User: How can a small helical protein cover a surface that mixes charged side chains, exposed backbone and nonpolar patches, given that any polar group it buries needs a partner to replace water? The target is a protein-tyrosine-phosphatase from Edaphobacter modestus, and the design is a 68-residue minibinder.

Target: MLFVCEHGNVKSLMAASYFNQLAQELRLPFRAVSRGIAPDSTTVPPAIIQGLRADGFDVSSFHPSAVTSSDVSASQRVITIGTVLPVDAQLASAQPKIEQWNDVPPASVGYGATRDSLKRHIKELVEQLDKR

Starting binder: SEQERERARERRIQRRKQQLQDFLRYLQDALRRGLFPAQFTRGNMEGVRNAIRDADRRLAQPYDTYYD

Predicted structure:
């Protein structure tokens, strides 16, 4: 599973954290990573570290990585969160592999709303993957 | 210097925003021409608009930027 947001250190990191937690609790064979299209910082914002810590995640040592074509090709599902993949990867793989979450509010406007939106999306995604 | 790093950051954000605006025009043309499934193209356009709004918010913030 690949989560991609614009900068790789907020929405995609939050999504990957909640996905991995729920997938592990349900013993699903999926692991998620987070990437950025255009990372603009080497660290996670303090407010995001604090918010995720309250939910049991320690992301204080996380460093965002730019998405690569290898990341996309190695992933069964790619979730974009308020961004788009590079033209080559996106147009070449314009198929069910890519899912788009464009309704997640910006964390800088309200962390709680972003968190709740991502958790709702993750629950729905994991329920889809947990089908028998 | 700190000022030089801030100016470089602003330039990177402006460049990314310009690329997104160019891509939006491409997607609008692709939608009109039916090059891809319409729902997929509209989803990409919304993603581009979100990324442009993010760029504008980052450009409007002084120091200590808190981001998505």
């Amino acid at each position: 599973m690949l989560f991609v947001c614009e900068h790789g250190n907020v929405k995609s990191l939050m999504a990957a954290s909640y996905f991995n937690q729920l997938a592990q609790e349900l013993r699903l064979p999926f692991r998620a990573v987070s990437r950025g299209i255009a990372p603009d910082s080497t660290t996670v914002p303090p407010a995001i570290i604090q918010g995720l810590r309250a939910d049991g995640f320690d992301v204080s040592s996380f460093h965002p990585s730019a998405v690569t074509s290898s990341d996309v090709s190695a992933s069964q599902r790619v979730i974009t969160i308020g961004t788009v993949l590079p033209v080559d990867a996106q147009l070449a793989s314009a198929q069910p592999k890519i899912e788009q979450w464009n309704d997640v509010p910006p964390a800088s406007v309200g962390y709680g709303a972003t968190r709740d939106s991502l958790k709702r999306h993750i629950k729905e995604l994991v329920e889809q993957l947990d089908k028998r | 210097s700190e000022q030089e790093r801030e100016r470089a950051r602003e330039r990177r954000i402006q460049r990314r925003k310009q690329q997104l605006q160019d891509f939006l025009r491409y997607l609008q043309d692709a939608l009109r021409r039916g090059l891809f499934p319409a729902q997929f193209t509209r989803g990409n356009m919304e993603g581009v608009r979100n990324a442009i709004r993010d760029a504008d918010r980052r450009l409007a913030q002084p120091y200590d930027t808190y981001y998505d």

Model: The starting design lays two helices and a tail across a site made largely of loops, pairing arginines with acidic residues and phenylalanines with nonpolar ones. All structures and outcomes here are predicted, not measured, so real binding may differ.

User: What does Arg9Gln/Arg16Lys do to the starting binder?

Model: It makes the design far inferior by the score, so the start remains the running best. In the first helix, binder Arg9 and Arg16 form salt bridges with target Asp40 and Glu6, respectively. The variant has no reliable placement. Glutamine lacks the charge and lysine the broad guanidinium group, so either could be responsible.

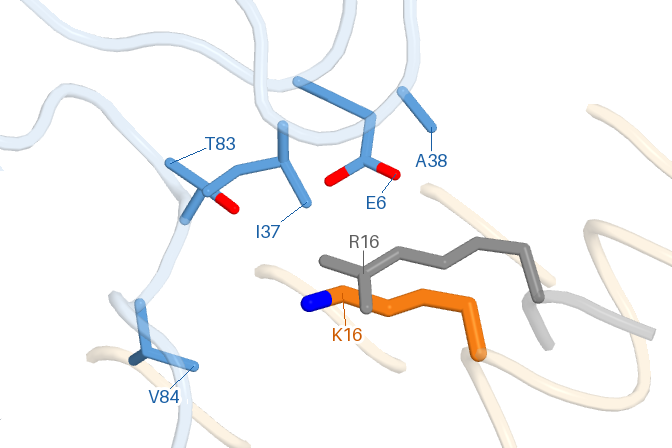
Arg16Lys near target Glu6 and Ala38, with the old side chain gray, the new one orange and target residues blue. Dashes in these pictures mark polar contacts in a single prediction; the description keeps to bonds found in a majority of the models.

User: How does Asn44Ala/Tyr66Leu fare?

Model: It is far superior by the score and becomes the running best. In the second helix, Asn44 hydrogen-bonds to target Gln90 and rests on Val84, whereas alanine only grazes target Val84 and Gln100. In the tail, Leu66 trades tyrosine's contact with target Ser108 for a faint one with Pro45. Those changes hardly explain the gain. The helix may seat better, since binder Phe40 and Gly47 gain backbone hydrogen bonds to target Gln100 and Asn102, although Arg9 loses its salt bridge.

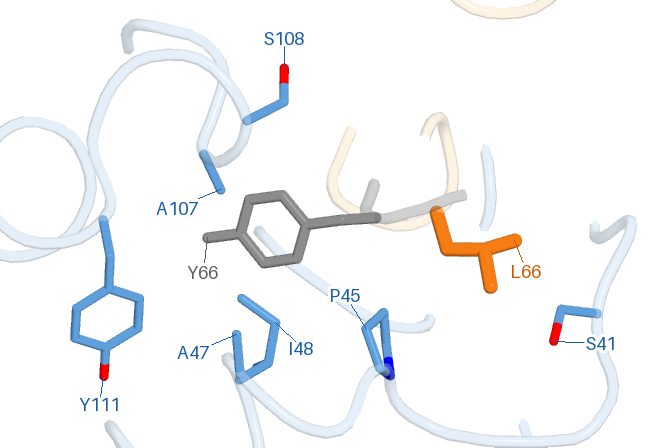
Tyr66Leu beside target Pro45, Ala47, Ile48 and Ser108.

User: Building on that, what about Arg16Leu/Gly47Phe/Arg58Gln?

Model: By the score this is far inferior, and it is dropped. No dependable pose emerges. The mutations remove the charges that pair binder Arg16 with target Glu6 and binder Arg58 with target Asp40, and add a ring where Gly47 approaches target Asn102. Any of these could disrupt the fit.

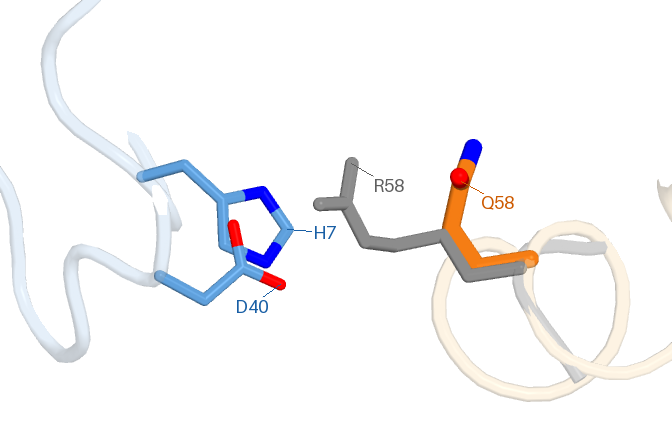
Arg58Gln, laid onto the earlier design's pose, near target His7 and Asp40.

User: And Gly43Pro/Ala44Val/Asn50His?

Model: This variant is also far inferior by the score. Pro43 keeps the backbone bond to target Asn102, and Val44 meets target Gln90. His50 bonds to the backbone of target Gly82, whereas asparagine bonds to that of Asn102. Binder Phe40 loses its contact with target Ile98 and its bond to Gln100, suggesting a displaced helix.

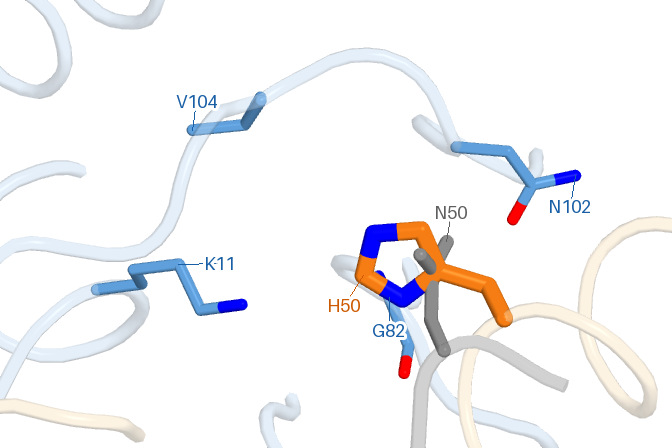
Asn50His near target Gly82 and Asn102.

User: What happens with Phe40Met/Leu66Asn?

Model: The result is inferior by the score. Binder Phe40 nestles among target Leu91, Gln95, Ile98 and Gln100, while methionine merely brushes Gln90 and Gln100. Asn66, like the leucine, makes only light contact. A flexible chain probably fills the space less well than the ring does, though the mutations are not separated.

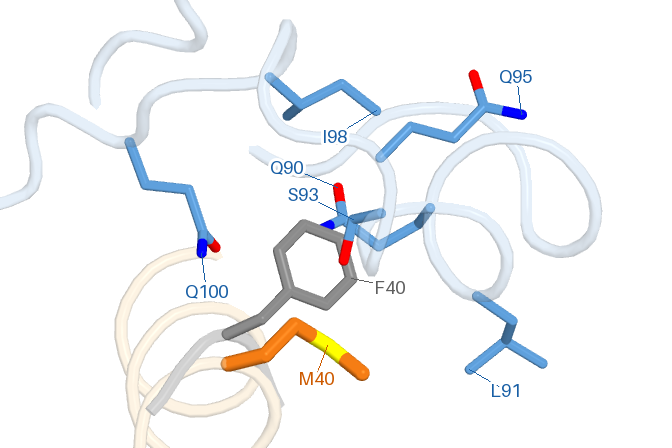
Phe40Met among target Leu91, Gln95, Ile98 and Gln100.

User: How about Phe40Leu/Tyr67Phe?

Model: It too is inferior by the score. Leu40 only skims target Gln90, Leu91 and Gln100, and binder Gly47 loses its bond to target Asn102. Phe67 still lies against target Ser108, exchanging Ala47 for Pro45 and Ala107. Being nonpolar may not be enough at binder position 40.

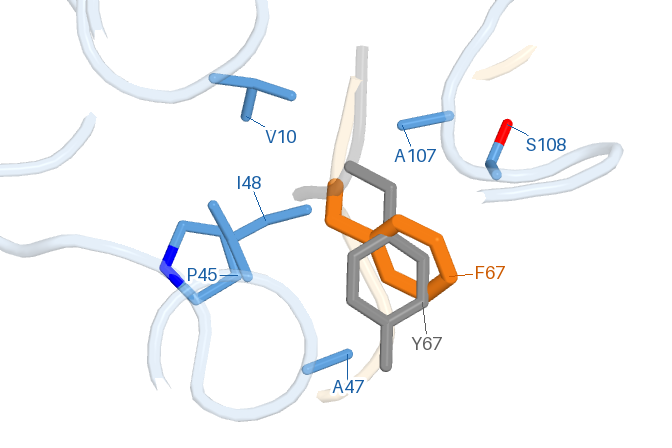
Tyr67Phe near target Pro45, Ala47, Ala107 and Ser108.

User: What comes of Val48Ala/Tyr67Asn?

Model: This pair is superior by the score, and both mutations carry forward. Ala48 touches target Val84 more lightly than valine does, and Asn67 gives up tyrosine's packing against target Ala47 and Ser108. Elsewhere, binder Arg9 regains its salt bridge to target Asp40, and binder Asp68 settles against target Lys11. Smaller side chains may let other residues fit more closely.

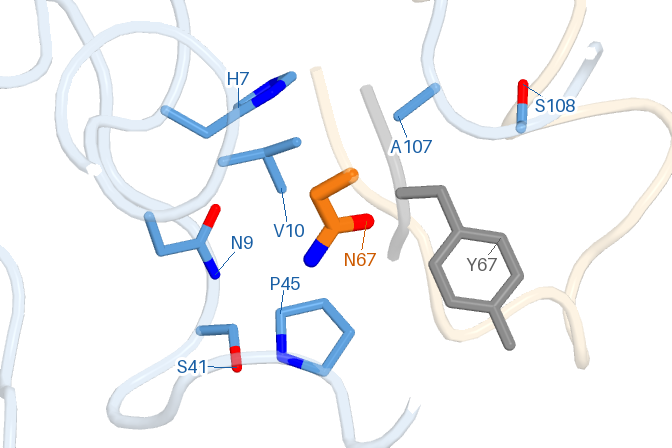
Tyr67Asn near target His7, Val10, Pro45 and Ser108.

User: And Phe23Glu/Phe36Tyr/Asp54Ser?

Model: Superior by the score, it becomes the running best. Phe23 lies against target Val84 and Val87, whereas Glu23 hydrogen-bonds to the Val87 backbone. In the binder's connecting loop, Tyr36 extends the contact with target Ala92 to Val87 and Asp88. Ser54, like the aspartate, scarcely reaches target His7. Binder Tyr26 and Leu27 also engage target Val87, so the gain may come from satisfying both its backbone and its side chain.

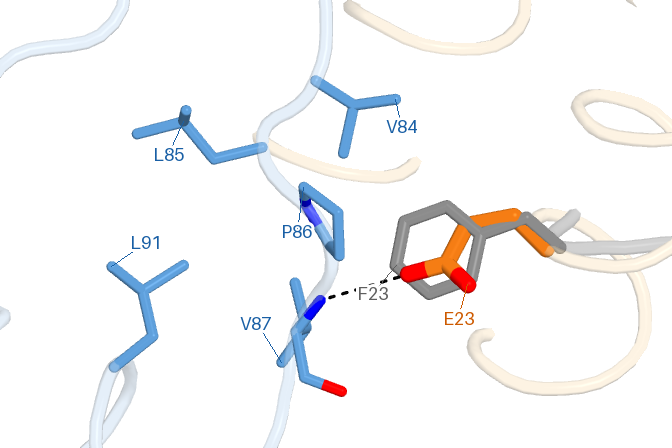
Phe23Glu beside target Val84, Pro86 and Val87.

User: From there, what does Ala44Trp/Gly47Asn do?

Model: It is far inferior by the score, with no trustworthy placement. Binder Ala44 sits near target Val84, Val87 and Gln100, and the Gly47 backbone bonds to target Asn102. Larger side chains on this face plausibly hold the helix away.

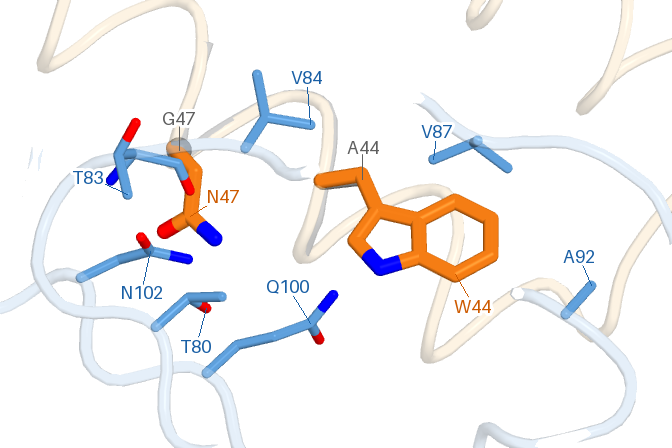
Ala44Trp/Gly47Asn, laid onto the earlier design's pose, near target Val84, Gln100 and Asn102.

User: What about Gly47Tyr/Asn50Ala?

Model: Again the variant is far inferior by the score, and its pose is uncertain. Alanine lacks the amide with which binder Asn50 rests on target Gly82 and bonds to the Asn102 backbone. Tyrosine adds bulk one helical turn away. Crowding, the missing bond or both could account for it.

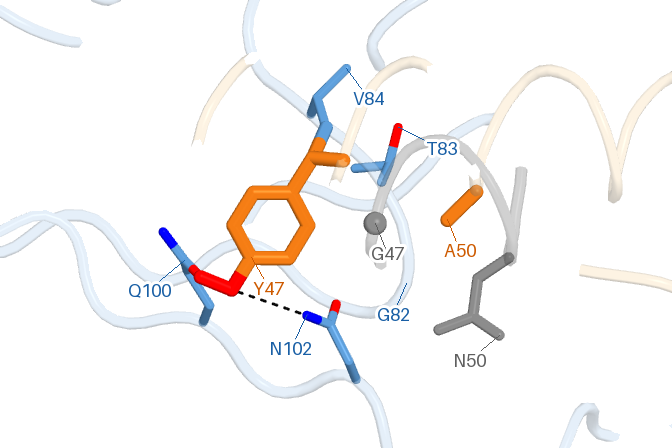
Gly47Tyr/Asn50Ala near target Gly82, Val84 and Asn102.

User: How does Arg16Ile/Asp64Thr compare?

Model: It comes out far inferior by the score and cannot be placed reliably. Binder Arg16 pairs with target Glu6 and lies along Ile37 and Ala38, while binder Asp64 only grazes target Ser108. The arginine is thus the likelier loss, since short, neutral isoleucine cannot form its salt bridge.

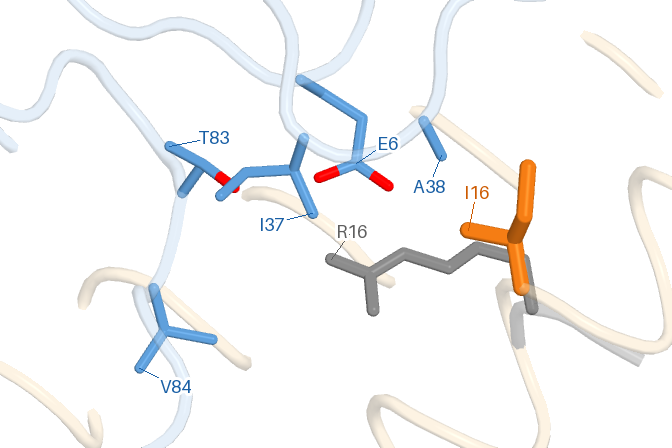
Arg16Ile, laid onto the earlier design's pose, near target Glu6, Ile37 and Ala38.

User: And Glu46Val/Asp68Arg?

Model: The two designs are about level by the score, so the running best stays. Val46 keeps glutamate's contact with target Asn102. Binder Asp68 hydrogen-bonds to target His7 and Lys11; arginine gives up those bonds but rests on target His7 and Val10 and forms a salt bridge with Asp40. Gains and losses may cancel.

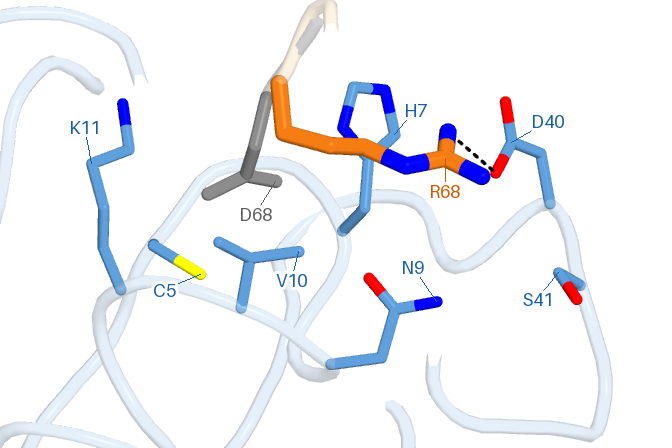
Asp68Arg among target His7, Val10, Lys11 and Asp40.

User: What is the effect of Gly43Gln/Ser54Gln?

Model: The design becomes far inferior by the score. The backbone bond from binder position 43 moves from target Asn102 to Gln100, and Gln54 reaches target Gly82. Binder Tyr26 loses its bond to target Val87, and Tyr36 its packing there. The longer side chains appear to add local contacts at the cost of the wider fit.

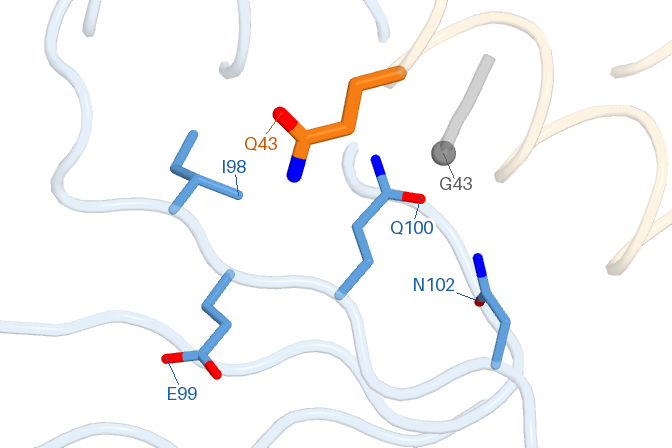
Gly43Gln near target Gln100 and Asn102.

User: How about Glu6Arg/Glu23Gln/Leu66Phe?

Model: It is roughly equal by the score and is not kept. Neither residue at binder position 6 contacts the target consistently. Gln23 and Tyr26 lack the bonds to target Val87. In the running best, Leu66 now packs against target Pro45, Ala47, Ile48, Ala107 and Ser108, and phenylalanine covers only part of that patch. A salt bridge from binder Arg12 to target Asp40 may compensate.

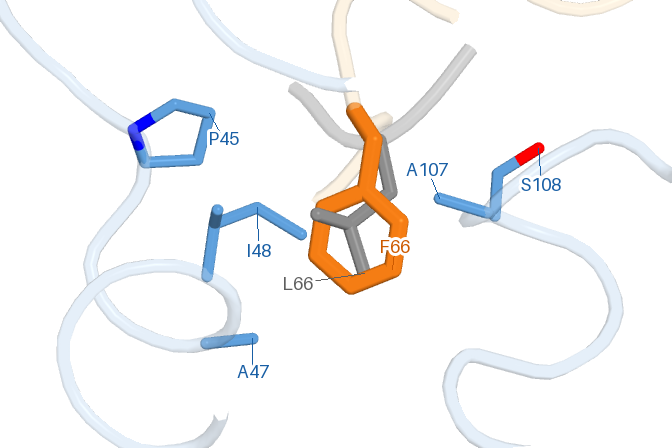
Leu66Phe beside target Pro45, Ala47, Ile48, Ala107 and Ser108.

User: What does Phe40Leu/Ala48Ile give?

Model: A design far inferior by the score. Binder Phe40 contacts target Val87, Leu91, Ala92, Gln95 and Ile98, while leucine just brushes Leu91 and Gln100. Ile48 meets target Val84, as alanine does, but binder Glu23 and Tyr26 lose their bonds to target Val87. The missing ring probably matters, and the added bulk may contribute.

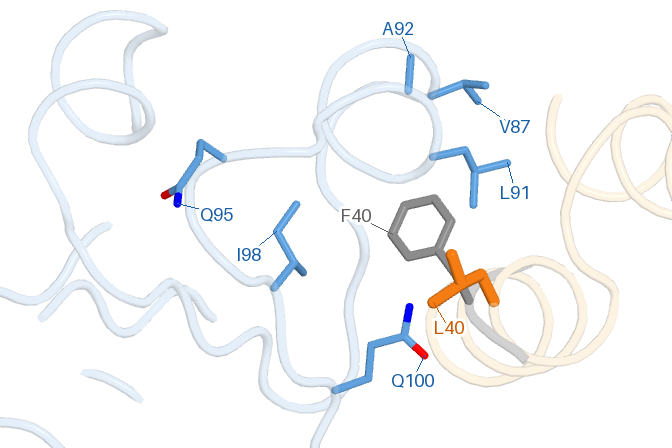
Phe40Leu among target Val87, Leu91, Gln95 and Ile98.

User: And Glu23Phe/Asn50Gln/Leu66Tyr?

Model: By the score it is inferior. Phe23 packs against target Val84 and Leu91 instead of bonding to Val87, and binder Tyr26, Leu27 and Tyr36 also lose interactions with that valine. Gln50 preserves the bond to target Asn102. Tyr66 covers leucine's patch without its backbone bond to target Ser108. The lost hydrogen bonds may outweigh the new packing.

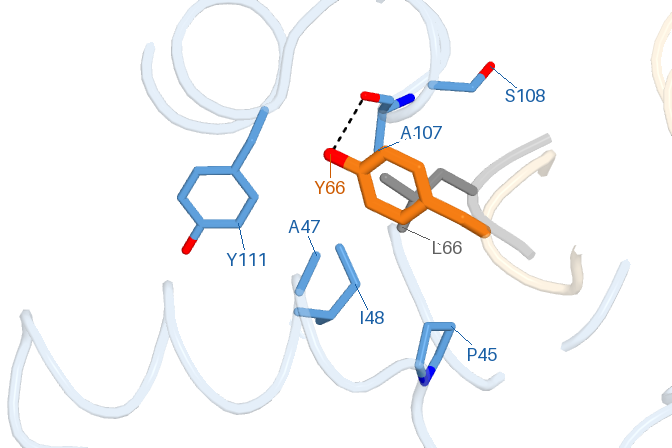
Leu66Tyr near target Pro45, Ile48 and Ser108.

User: What happens with Ala51Tyr/Arg57His/Asp68His?

Model: It is far inferior by the score, without a dependable pose. Tyrosine may crowd the spot where binder Ala51 lightly meets target Glu6, Gly82 and Thr83. The histidines replace Arg57, which rests on target Pro106, and Asp68, which bonds to target His7 and Lys11. The contacts cannot single out a cause.

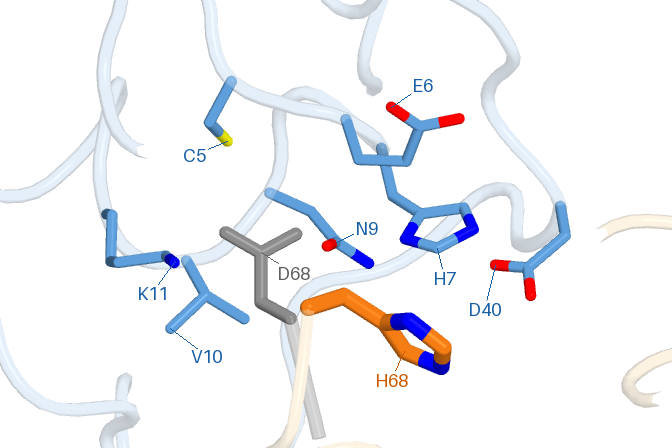
Asp68His near target His7, Val10 and Lys11.

User: How does Ala44Gln/Gly47Tyr/Leu66Tyr do?

Model: Far inferior by the score, it has no reliable placement either. Tyr66 fits the patch around target Pro45 in an earlier variant, so suspicion falls more on enlarging binder Ala44 and Gly47, close to target Gln100 and Asn102.

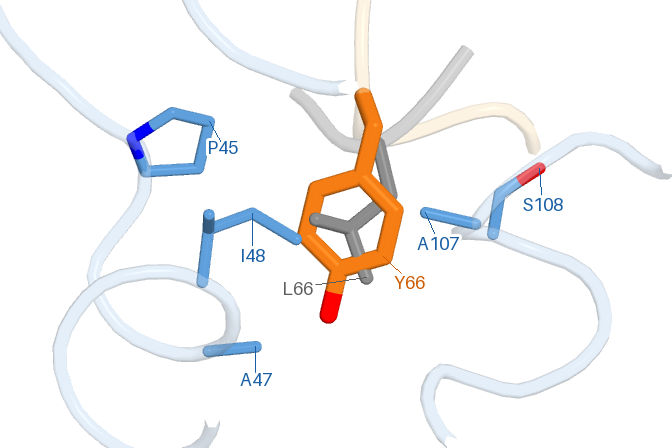
Leu66Tyr beside target Pro45, Ala47 and Ala107.

User: And Leu20Val/Ala48Gln?

Model: This variant is far inferior by the score, and its pose is unresolved. Binder Leu20 grazes target Glu6 and Val84, and Ala48 sits against that same valine. Glutamine may bury an unpartnered amide there, while branched valine may weaken the binder's first helix.

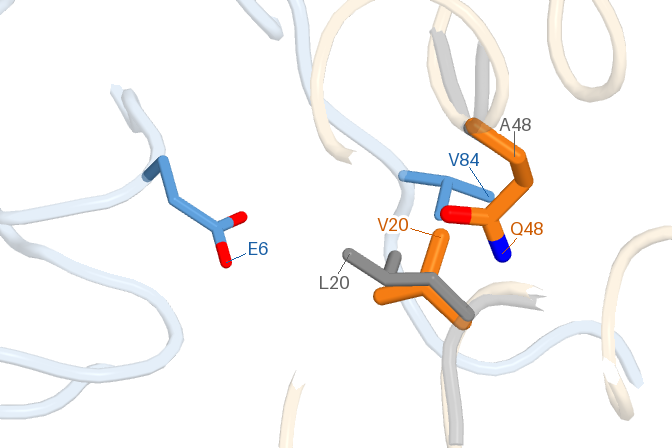
Leu20Val/Ala48Gln, laid onto the earlier design's pose, near target Glu6 and Val84.

User: Which design is best overall?

Model: The one carrying Phe23Glu/Phe36Tyr/Asn44Ala/Val48Ala/Asp54Ser/Tyr66Leu/Tyr67Asn. It is far superior to the start by the score, and its interface is predicted with confidence.

Final binder: SEQERERARERRIQRRKQQLQDELRYLQDALRRGLYPAQFTRGAMEGARNAIRSADRRLAQPYDTLND

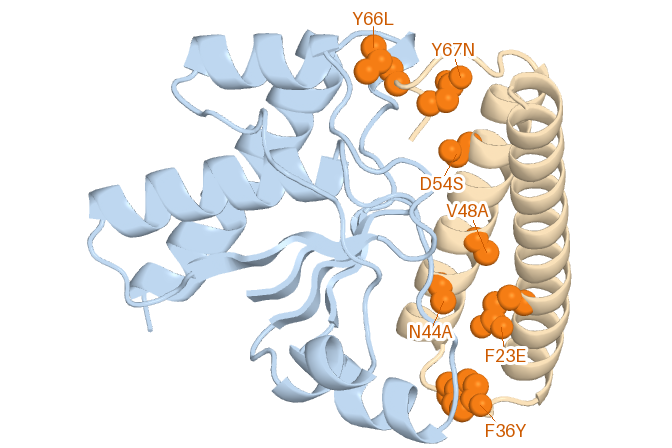
The final complex, with the target pale blue, the binder pale orange and side chains that differ from the start as orange spheres.

User: What does this target want from a binder?

Model: Because mutations come in groups, individual preferences are inferences. The predictions favor small residues on the contact face of the second helix: Gly43 and Gly47, whose backbones bond to target Asn102, and Ala44 and Ala48 near target Val84. On either side, they favor aromatic Phe40 against target Leu91 and Ile98, and the Asn50 amide at the target's Asn102 backbone.

They also favor arginines at binder positions 9, 16 and 58, facing target Asp40 and Glu6. Around target Val87, binder Glu23 and Tyr26 supply hydrogen bonds while Leu27 and Tyr36 supply packing. In the tail, Leu66 covers the patch around target Pro45 and Ala107, and Asp68 bonds to target His7 and Lys11, although variants containing Gln23, Phe66 or Arg68 do about as well.

The predictions disfavor enlarging the small residues of the second helix, replacing the Phe40 ring with an aliphatic chain, and removing Arg16.